Nanobody variants against a DUF465 domain-containing protein

The target was a DUF465 domain-containing protein from Alcanivoracaceae, with this sequence: MLGEIHSIHHEFPEHHARIDDLARSDPGFRSQIQEHDKLDKRIRGLELRESPIGDEEMEALKRHRLQLKDQILKRLLNGA

The starting binder was a 122-residue nanobody: QVQLQESGGGLVQPGGSLRLSCAASGFTVSTYIMSWVRQAPGEGREWVSDIFSDTGTAFYADSVKGRFTIARDNVKNTLYLLMDSLKSDDTAVYYCARFEADDDTDYGTLYWGQGTQVTVSS

The predicted pose of the binder on its target:
Amino acid sequence: MLGEIHSIHHEFPEHHARIDDLARSDPGFRSQIQEHDKLDKRIRGLELRESPIGDEEMEALKRHRLQLKDQILKRLLNGA
Amino acid sequence: QVQLQESGGGLVQPGGSLRLSCAASGFTVSTYIMSWVRQAPGEGREWVSDIFSDTGTAFYADSVKGRFTIARDNVKNTLYLLMDSLKSDDTAVYYCARFEADDDTDYGTLYWGQGTQVTVSS
Repeated sequence: MLGEIHSIHHEFPEHHARIDDLARSDPGFRSQIQEHDKLDKRIRGLELRESPIGDEEMEALKRHRLQLKDQILKRLLNGA
Repeated sequence: QVQLQESGGGLVQPGGSLRLSCAASGFTVSTYIMSWVRQAPGEGREWVSDIFSDTGTAFYADSVKGRFTIARDNVKNTLYLLMDSLKSDDTAVYYCARFEADDDTDYGTLYWGQGTQVTVSS
């Protein structure tokens, strides 16, 4: 579905407190969240404006978002 | 004060090359997704390219892929668009833009410069 929010808070509702705590205390983790959520907003902006971005390039953007999400998830589970 | 100042536009023949510059002040270009967007006469604005704040990963519209290169110089705090193999369809005002994700919207906001005119004509 076009335009859906995929921010880290939306992707991991069960981890909100852990995300917030780690982001406060770990600049590297905070940077990962910020990069993911910037990319998520950028993808949504491109989708909603029907930008002349090609399907392959949009898939590359979404793949990058998924890579960042996976890195963040690993960090959340390693501290559990 | 956040400012973006584009330069380097001009008149060029088809097949020619130009380098556009965007001098930024009031913020650090490497910490934002930075964009080039263009607007041809009587047209809406068309996304051209993004450079991401992580490792500088770059993405391009299909219409310019292989001909244009986005780059940044973190020492000069300047964004570039290197344009090769220019075509008449590339004639437009080119804008440098900063993507602001930390706002009240779900899709972010672009903050635009004043633009620089590129004209490709034989």

The site was mostly helical. The target's Lys38, Lys41, Arg42 and Arg44 formed a basic patch, while Glu35, Leu39, Leu61 and His64 made a neighbouring surface of mixed character. Residues are numbered sequentially along each chain, not by an antibody scheme. All structures and outcomes were computed, and none was measured experimentally. Each variant added one mutation to the working design, meaning the best-ranked sequence up to that point.

1. Gly108→Asp, in CDR3, ranked far worse than the starting design. The glycine had only grazed the target's Lys41, and the variant could not be placed reliably on the target. An acid might seem suited to so basic a patch, but the loop probably needed either the small size or the backbone freedom of glycine.

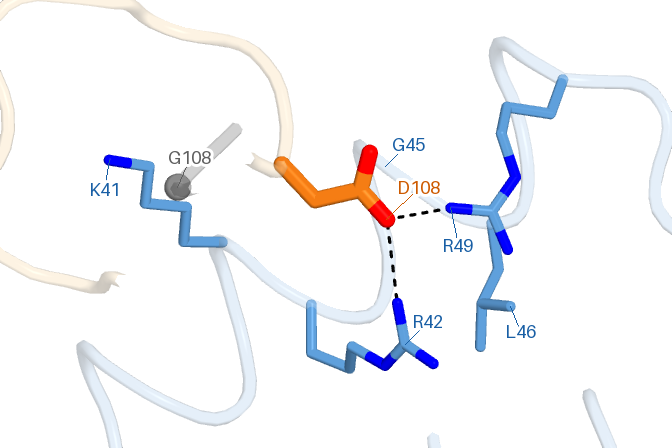
Gly108→Asp, with the old residue in gray, the new one in orange and target residues including Lys41, Arg42 and Arg49 in blue. Dashes in these pictures mark polar contacts in a single prediction; only those that persist from model to model count as bonds in the text.

2. Ala101→Ile, also in CDR3, made the modelled interaction much weaker. Alanine had rested against the target's Lys38 while its backbone hydrogen-bonded to Lys41. Isoleucine gave no dependable complex, perhaps because a bulky, branched side chain kept the backbone from approaching so closely.

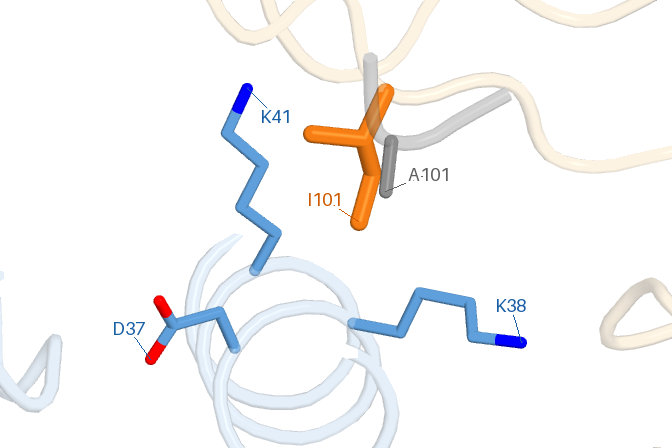
Ala101→Ile laid onto the earlier design's pose, beside target Asp37, Lys38 and Lys41.

3. With Ser35→Asp in CDR1, the design ranked far worse. The serine had hydrogen-bonded to the target's Arg42, and the variant's position was too uncertain to show any salt bridge in its place. The binder's Asp50 already paired with that arginine, so a second carboxylate may have been crowded or repelled.

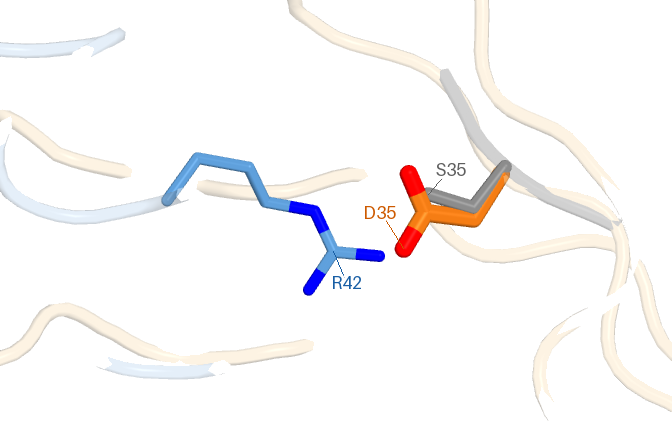
Ser35→Asp superimposed on the earlier design's pose, with target Arg42.

4. Tyr107→Gln in CDR3 left the ranking about the same. Tyrosine had made only glancing contact with the target's Lys41, Arg44, Gly45 and Leu48, whereas glutamine settled against Gly45. The ring apparently contributed little that glutamine could not replace, but without a gain the working design kept tyrosine.

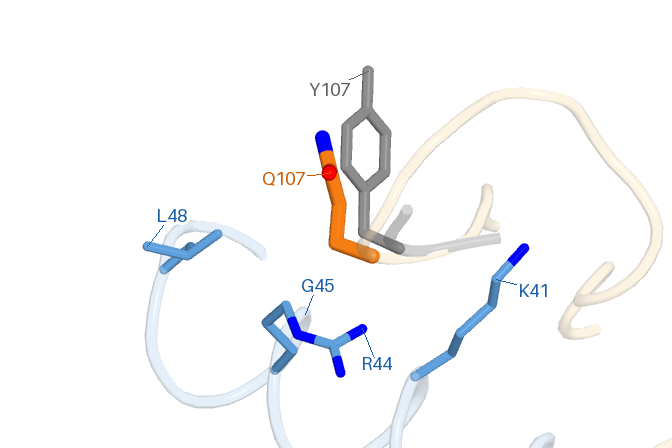
Tyr107→Gln near target Lys41, Arg44, Gly45 and Leu48.

5. The modelled interaction got weaker with Ile33→Met in CDR1. Isoleucine had lain against the target's Lys38 and Arg42, whose long side chains offer hydrocarbon surface as well as charge. Methionine is also hydrophobic, yet no trustworthy arrangement emerged, suggesting that the stiffer, branched shape mattered.

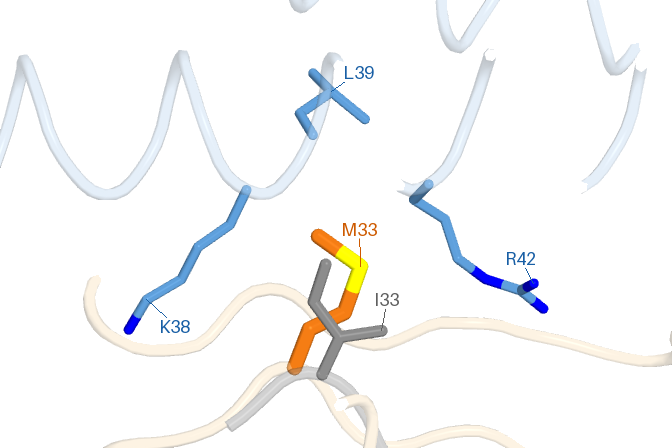
Ile33→Met beside target Lys38, Leu39 and Arg42.

6. Ser35→Gly in CDR1 ranked far worse. It removed the hydroxyl that had bonded to the target's Arg42, and the binding mode became uncertain. Taken with the aspartate result, this pointed to a need for a small, neutral hydrogen-bonding group.

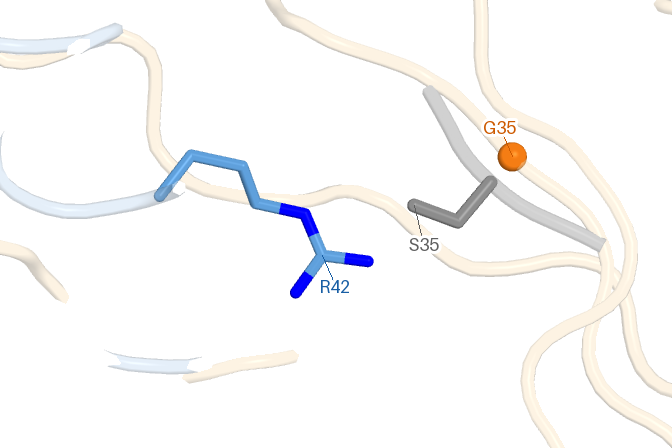
Ser35→Gly laid onto the earlier design's pose, next to target Arg42.

7. Phe99→Trp in CDR3 weakened the modelled interaction. The phenyl ring had leaned on the target's Lys41 and Arg42. Tryptophan often pairs well with such cations, but its larger ring may not have fitted here, and the model was too uncertain to show its contacts.

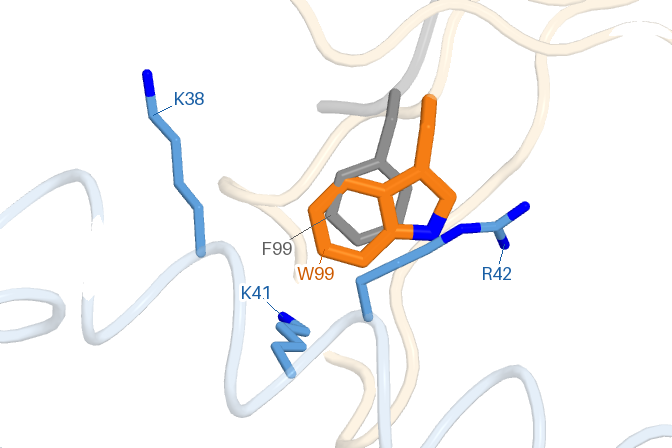
Phe99→Trp with target Lys38, Lys41 and Arg42.

8. The CDR3 charge reversal Asp106→Lys ranked far worse. Aspartate had touched the target's Ile5 and made a backbone hydrogen bond to Arg44. The lysine variant found no convincing placement. Losing the carboxylate beside a basic patch was a plausible cause, with repulsion possibly adding to it.

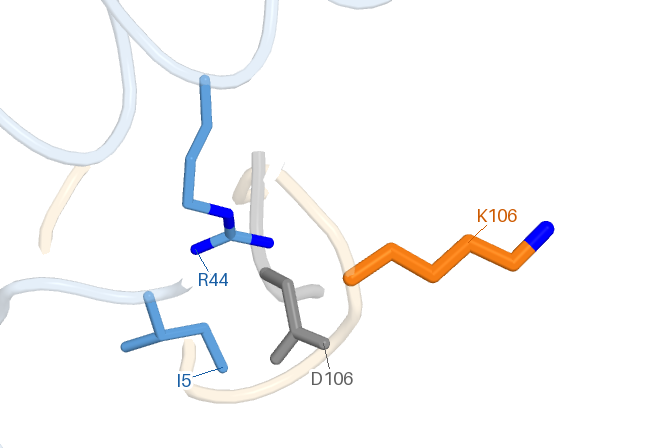
Asp106→Lys near target Ile5 and Arg44.

9. Asp54→Gly, in CDR2, made no appreciable difference to the ranking and was not kept. Aspartate had hydrogen-bonded to the target's His64 but also pressed against the like-charged Glu35. Glycine made no persistent contact, so shedding a favorable and an unfavorable interaction together may have balanced out.

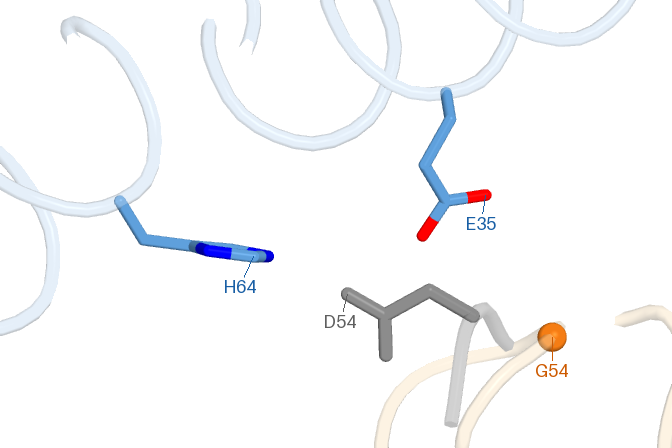
Asp54→Gly with target Glu35 and His64.

10. Asp54→Arg, at the same position, ranked worse. In principle arginine could have turned the repulsion from the target's Glu35 into attraction, but no well-defined complex was predicted. The lost His64 bond hardly explained this, since glycine had lost it too. Added positive charge may have suited the largely basic site poorly.

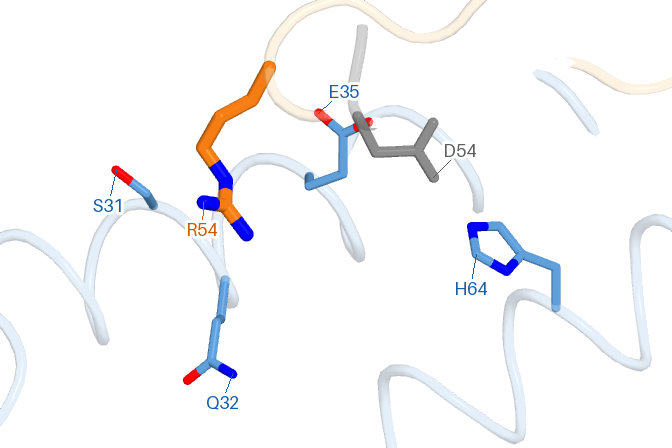
Asp54→Arg near target Ser31, Gln32, Glu35 and His64.

11. Asp103→Tyr in CDR3 gave a weaker modelled interaction. Aspartate had held the target's Lys41 through both a salt bridge and a backbone hydrogen bond. The tyrosine variant could not be positioned with confidence, and this comparison alone could not separate lost charge from added bulk.

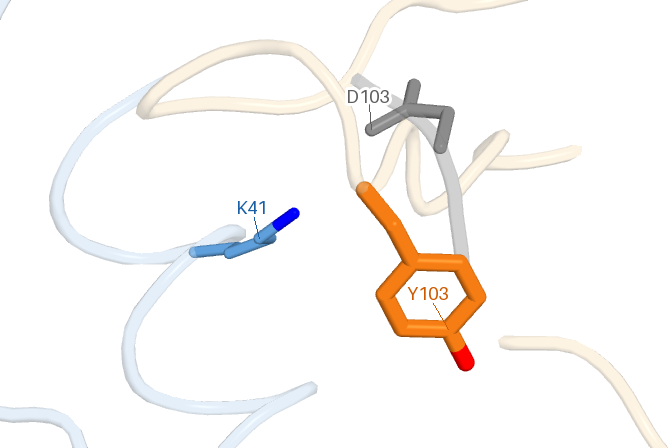
Asp103→Tyr beside target Lys41.

12. The variant carrying Phe99→Ile in CDR3 ranked far worse. It lacked the flat ring that had met the target's Lys41 and Arg42, and its own contacts remained unresolved. Hydrophobicity alone seemed insufficient, and the reach or aromatic face of phenylalanine probably counted.

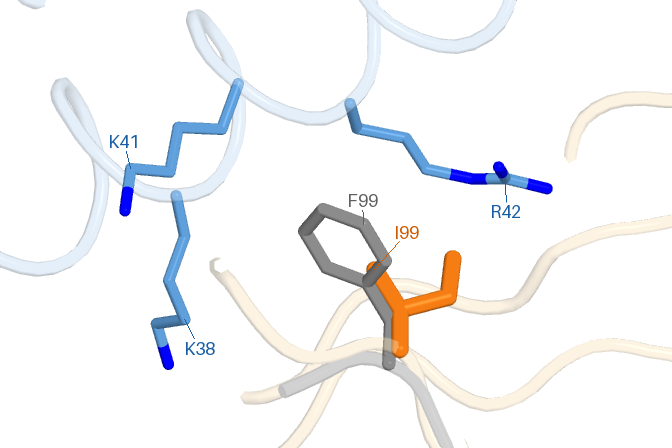
Phe99→Ile superimposed on the earlier design's pose, with target Lys38, Lys41 and Arg42.

13. Asp106→Asn in CDR3 made the modelled interaction much weaker. Asparagine is nearly the same size and could in principle have kept the contact with the target's Ile5 and the backbone bond to Arg44, yet it gave no reliable complex. Those contacts did not explain the loss. As with lysine, the missing negative charge was the likely cause, whether it had attracted the target or shaped the loop.

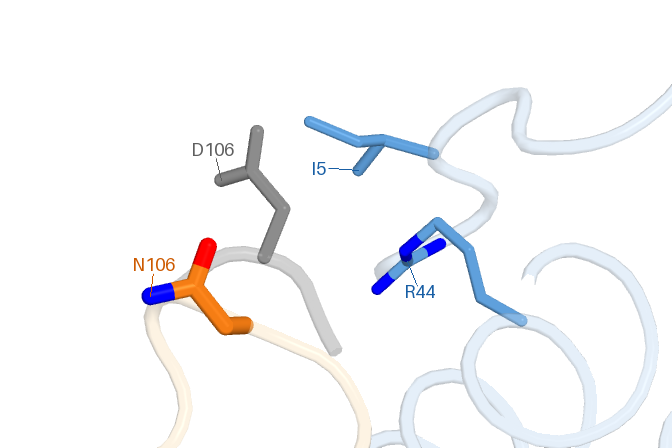
Asp106→Asn laid onto the earlier design's pose, near target Ile5 and Arg44.

14. Phe52→Met in CDR2 ranked better and became the working design. Phenylalanine had contacted the target's Leu39 and Leu61. Methionine kept Leu39 and exchanged Leu61 for His64, while the binder's Asp54 lost its hydrogen bond to that histidine. A flexible side chain may have followed this surface more closely than a rigid ring.

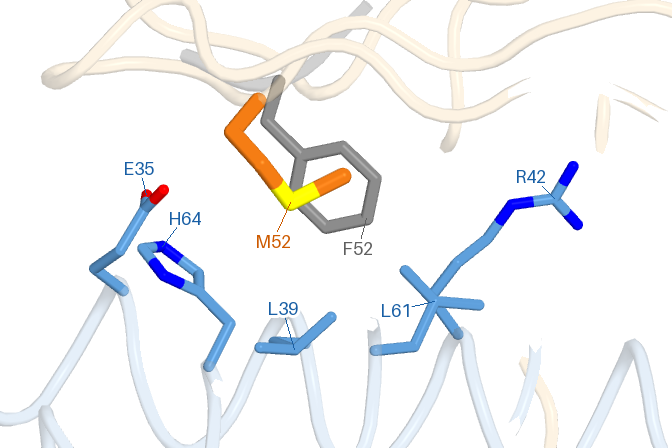
Phe52→Met among target residues including Leu39, Leu61 and His64.

15. Asp54→Phe, added to the Met52 design, strengthened the modelled interaction and was carried forward. In this background aspartate had hydrogen-bonded to the target's Ser31 and still sat close to Glu35. Phenylalanine lay against both and made a backbone hydrogen bond to Glu35. The binder's Thr55 gained a backbone bond to Glu35 too, and its Thr57 reached the target's His64. In the framework, Trp47 lost contact with the target's Leu46, and Lys65 lost its salt bridge to the target's Glu57. Since glycine had earlier removed the charge without benefit, the new packing probably mattered beyond any relief of repulsion.

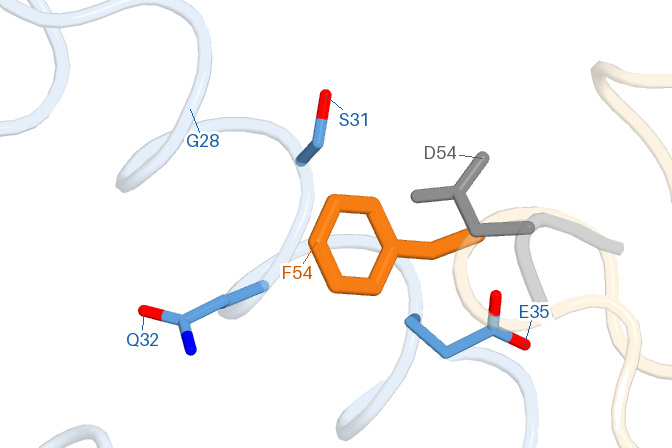
Asp54→Phe beside target Gly28, Ser31, Gln32 and Glu35.

16. With Ser53→Pro in CDR2, the variant ranked better, and proline joined Met52 and Phe54 in the working design. Serine had hydrogen-bonded to the target's Glu35 and Lys38, whereas proline simply nestled against Glu35. The binder's Phe54 gained contact with the target's Gln34, as did its Ala101 with the target's Lys41. Proline restricts the backbone and may have held the loop in a shape worth more than the lost bonds.

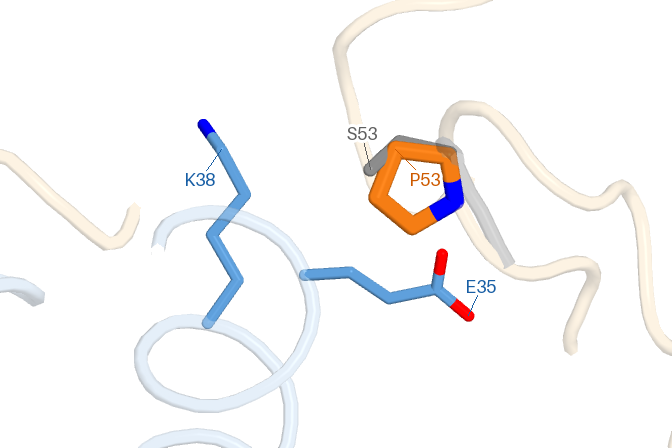
Ser53→Pro with target Glu35 and Lys38.

17. Asp103→Thr in CDR3 ranked about level with the working design and was not adopted. Threonine lost the salt bridge to the target's Lys41 but kept the backbone hydrogen bond. Elsewhere, the binder's Tyr107 came against the target's Gly45, and its Ala101 lost packing with Lys41. The salt bridge thus appeared dispensable, making bulk the likelier problem with the earlier tyrosine.

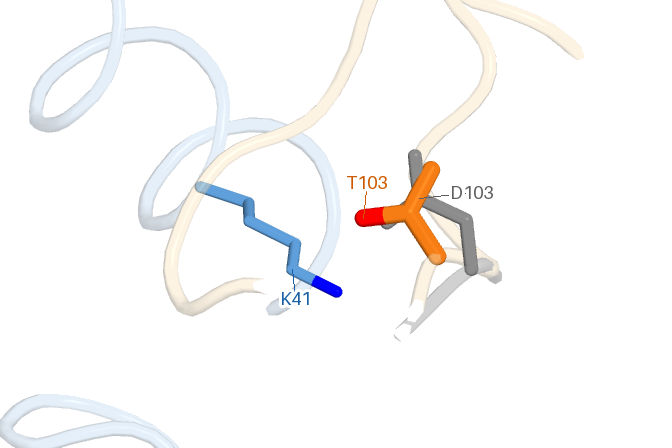
Asp103→Thr next to target Lys41.

18. Phe99→Trp, now combined with the three CDR2 mutations, made the modelled interaction much weaker and was dropped. Tryptophan kept the contacts with the target's Lys41 and Arg42 and added Lys38, and the binder's Asp102 gained a backbone bond to Lys41. However, the binder's Ala101 lost both its contact with Lys38 and its backbone bond to Lys41, and framework Asp62 parted from the target's Glu57. The larger ring seemed to gain surface by displacing a well-seated neighbour.

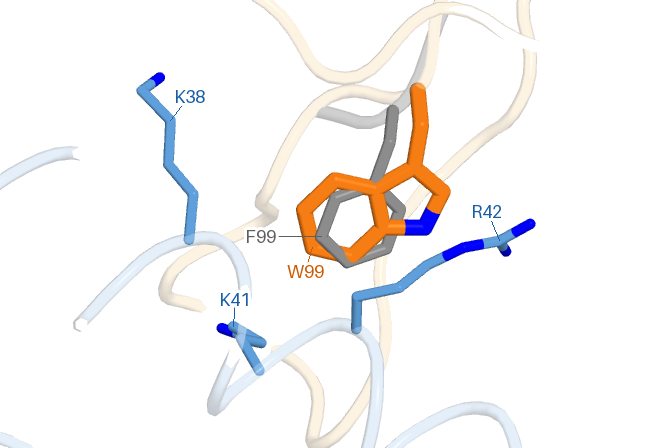
Phe99→Trp beside target Lys38, Lys41 and Arg42.

The best design overall was variant 16, carrying Phe52→Met, Ser53→Pro and Asp54→Phe. It ranked far better than the start, and its interface was predicted with confidence. Its sequence was: QVQLQESGGGLVQPGGSLRLSCAASGFTVSTYIMSWVRQAPGEGREWVSDIMPFTGTAFYADSVKGRFTIARDNVKNTLYLLMDSLKSDDTAVYYCARFEADDDTDYGTLYWGQGTQVTVSS

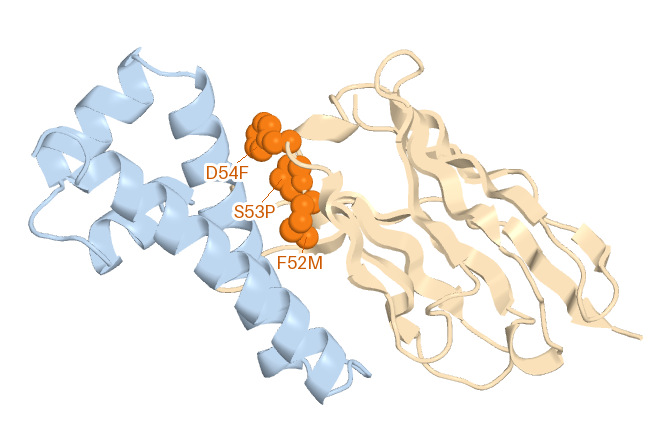
The whole final complex, with the target in pale blue, the binder in pale orange and the side chains that differ from the start as orange spheres.

At the target's basic patch, the predictions favored a close fit over simply adding acids. Target Arg42 was met by the binder's Asp50 carboxylate and neutral Ser35 hydroxyl, while branched Ile33 and aromatic Phe99 lay along the basic side chains. Target Lys41 took backbone hydrogen bonds from CDR3 residues 101, 103 and 105. That loop did best with a small alanine at 101, an acid at 106 and glycine at 108, and it tolerated threonine at 103 and glutamine at 107.

Around the target's Glu35, Leu39 and His64, the predictions favored a largely nonpolar stretch of CDR2, with flexible Met52, rigid Pro53 and aromatic Phe54, each tested on top of the one before, and with Thr55 hydrogen-bonding to Glu35. The binder's Trp47 and Phe59 covered further surface but were never varied. The mutations to avoid, on these predictions, were extra bulk at 99, 101, 103 or 108, loss of the ring at 99 or the charge at 106, methionine at 33, aspartate or glycine at 35, and arginine at 54.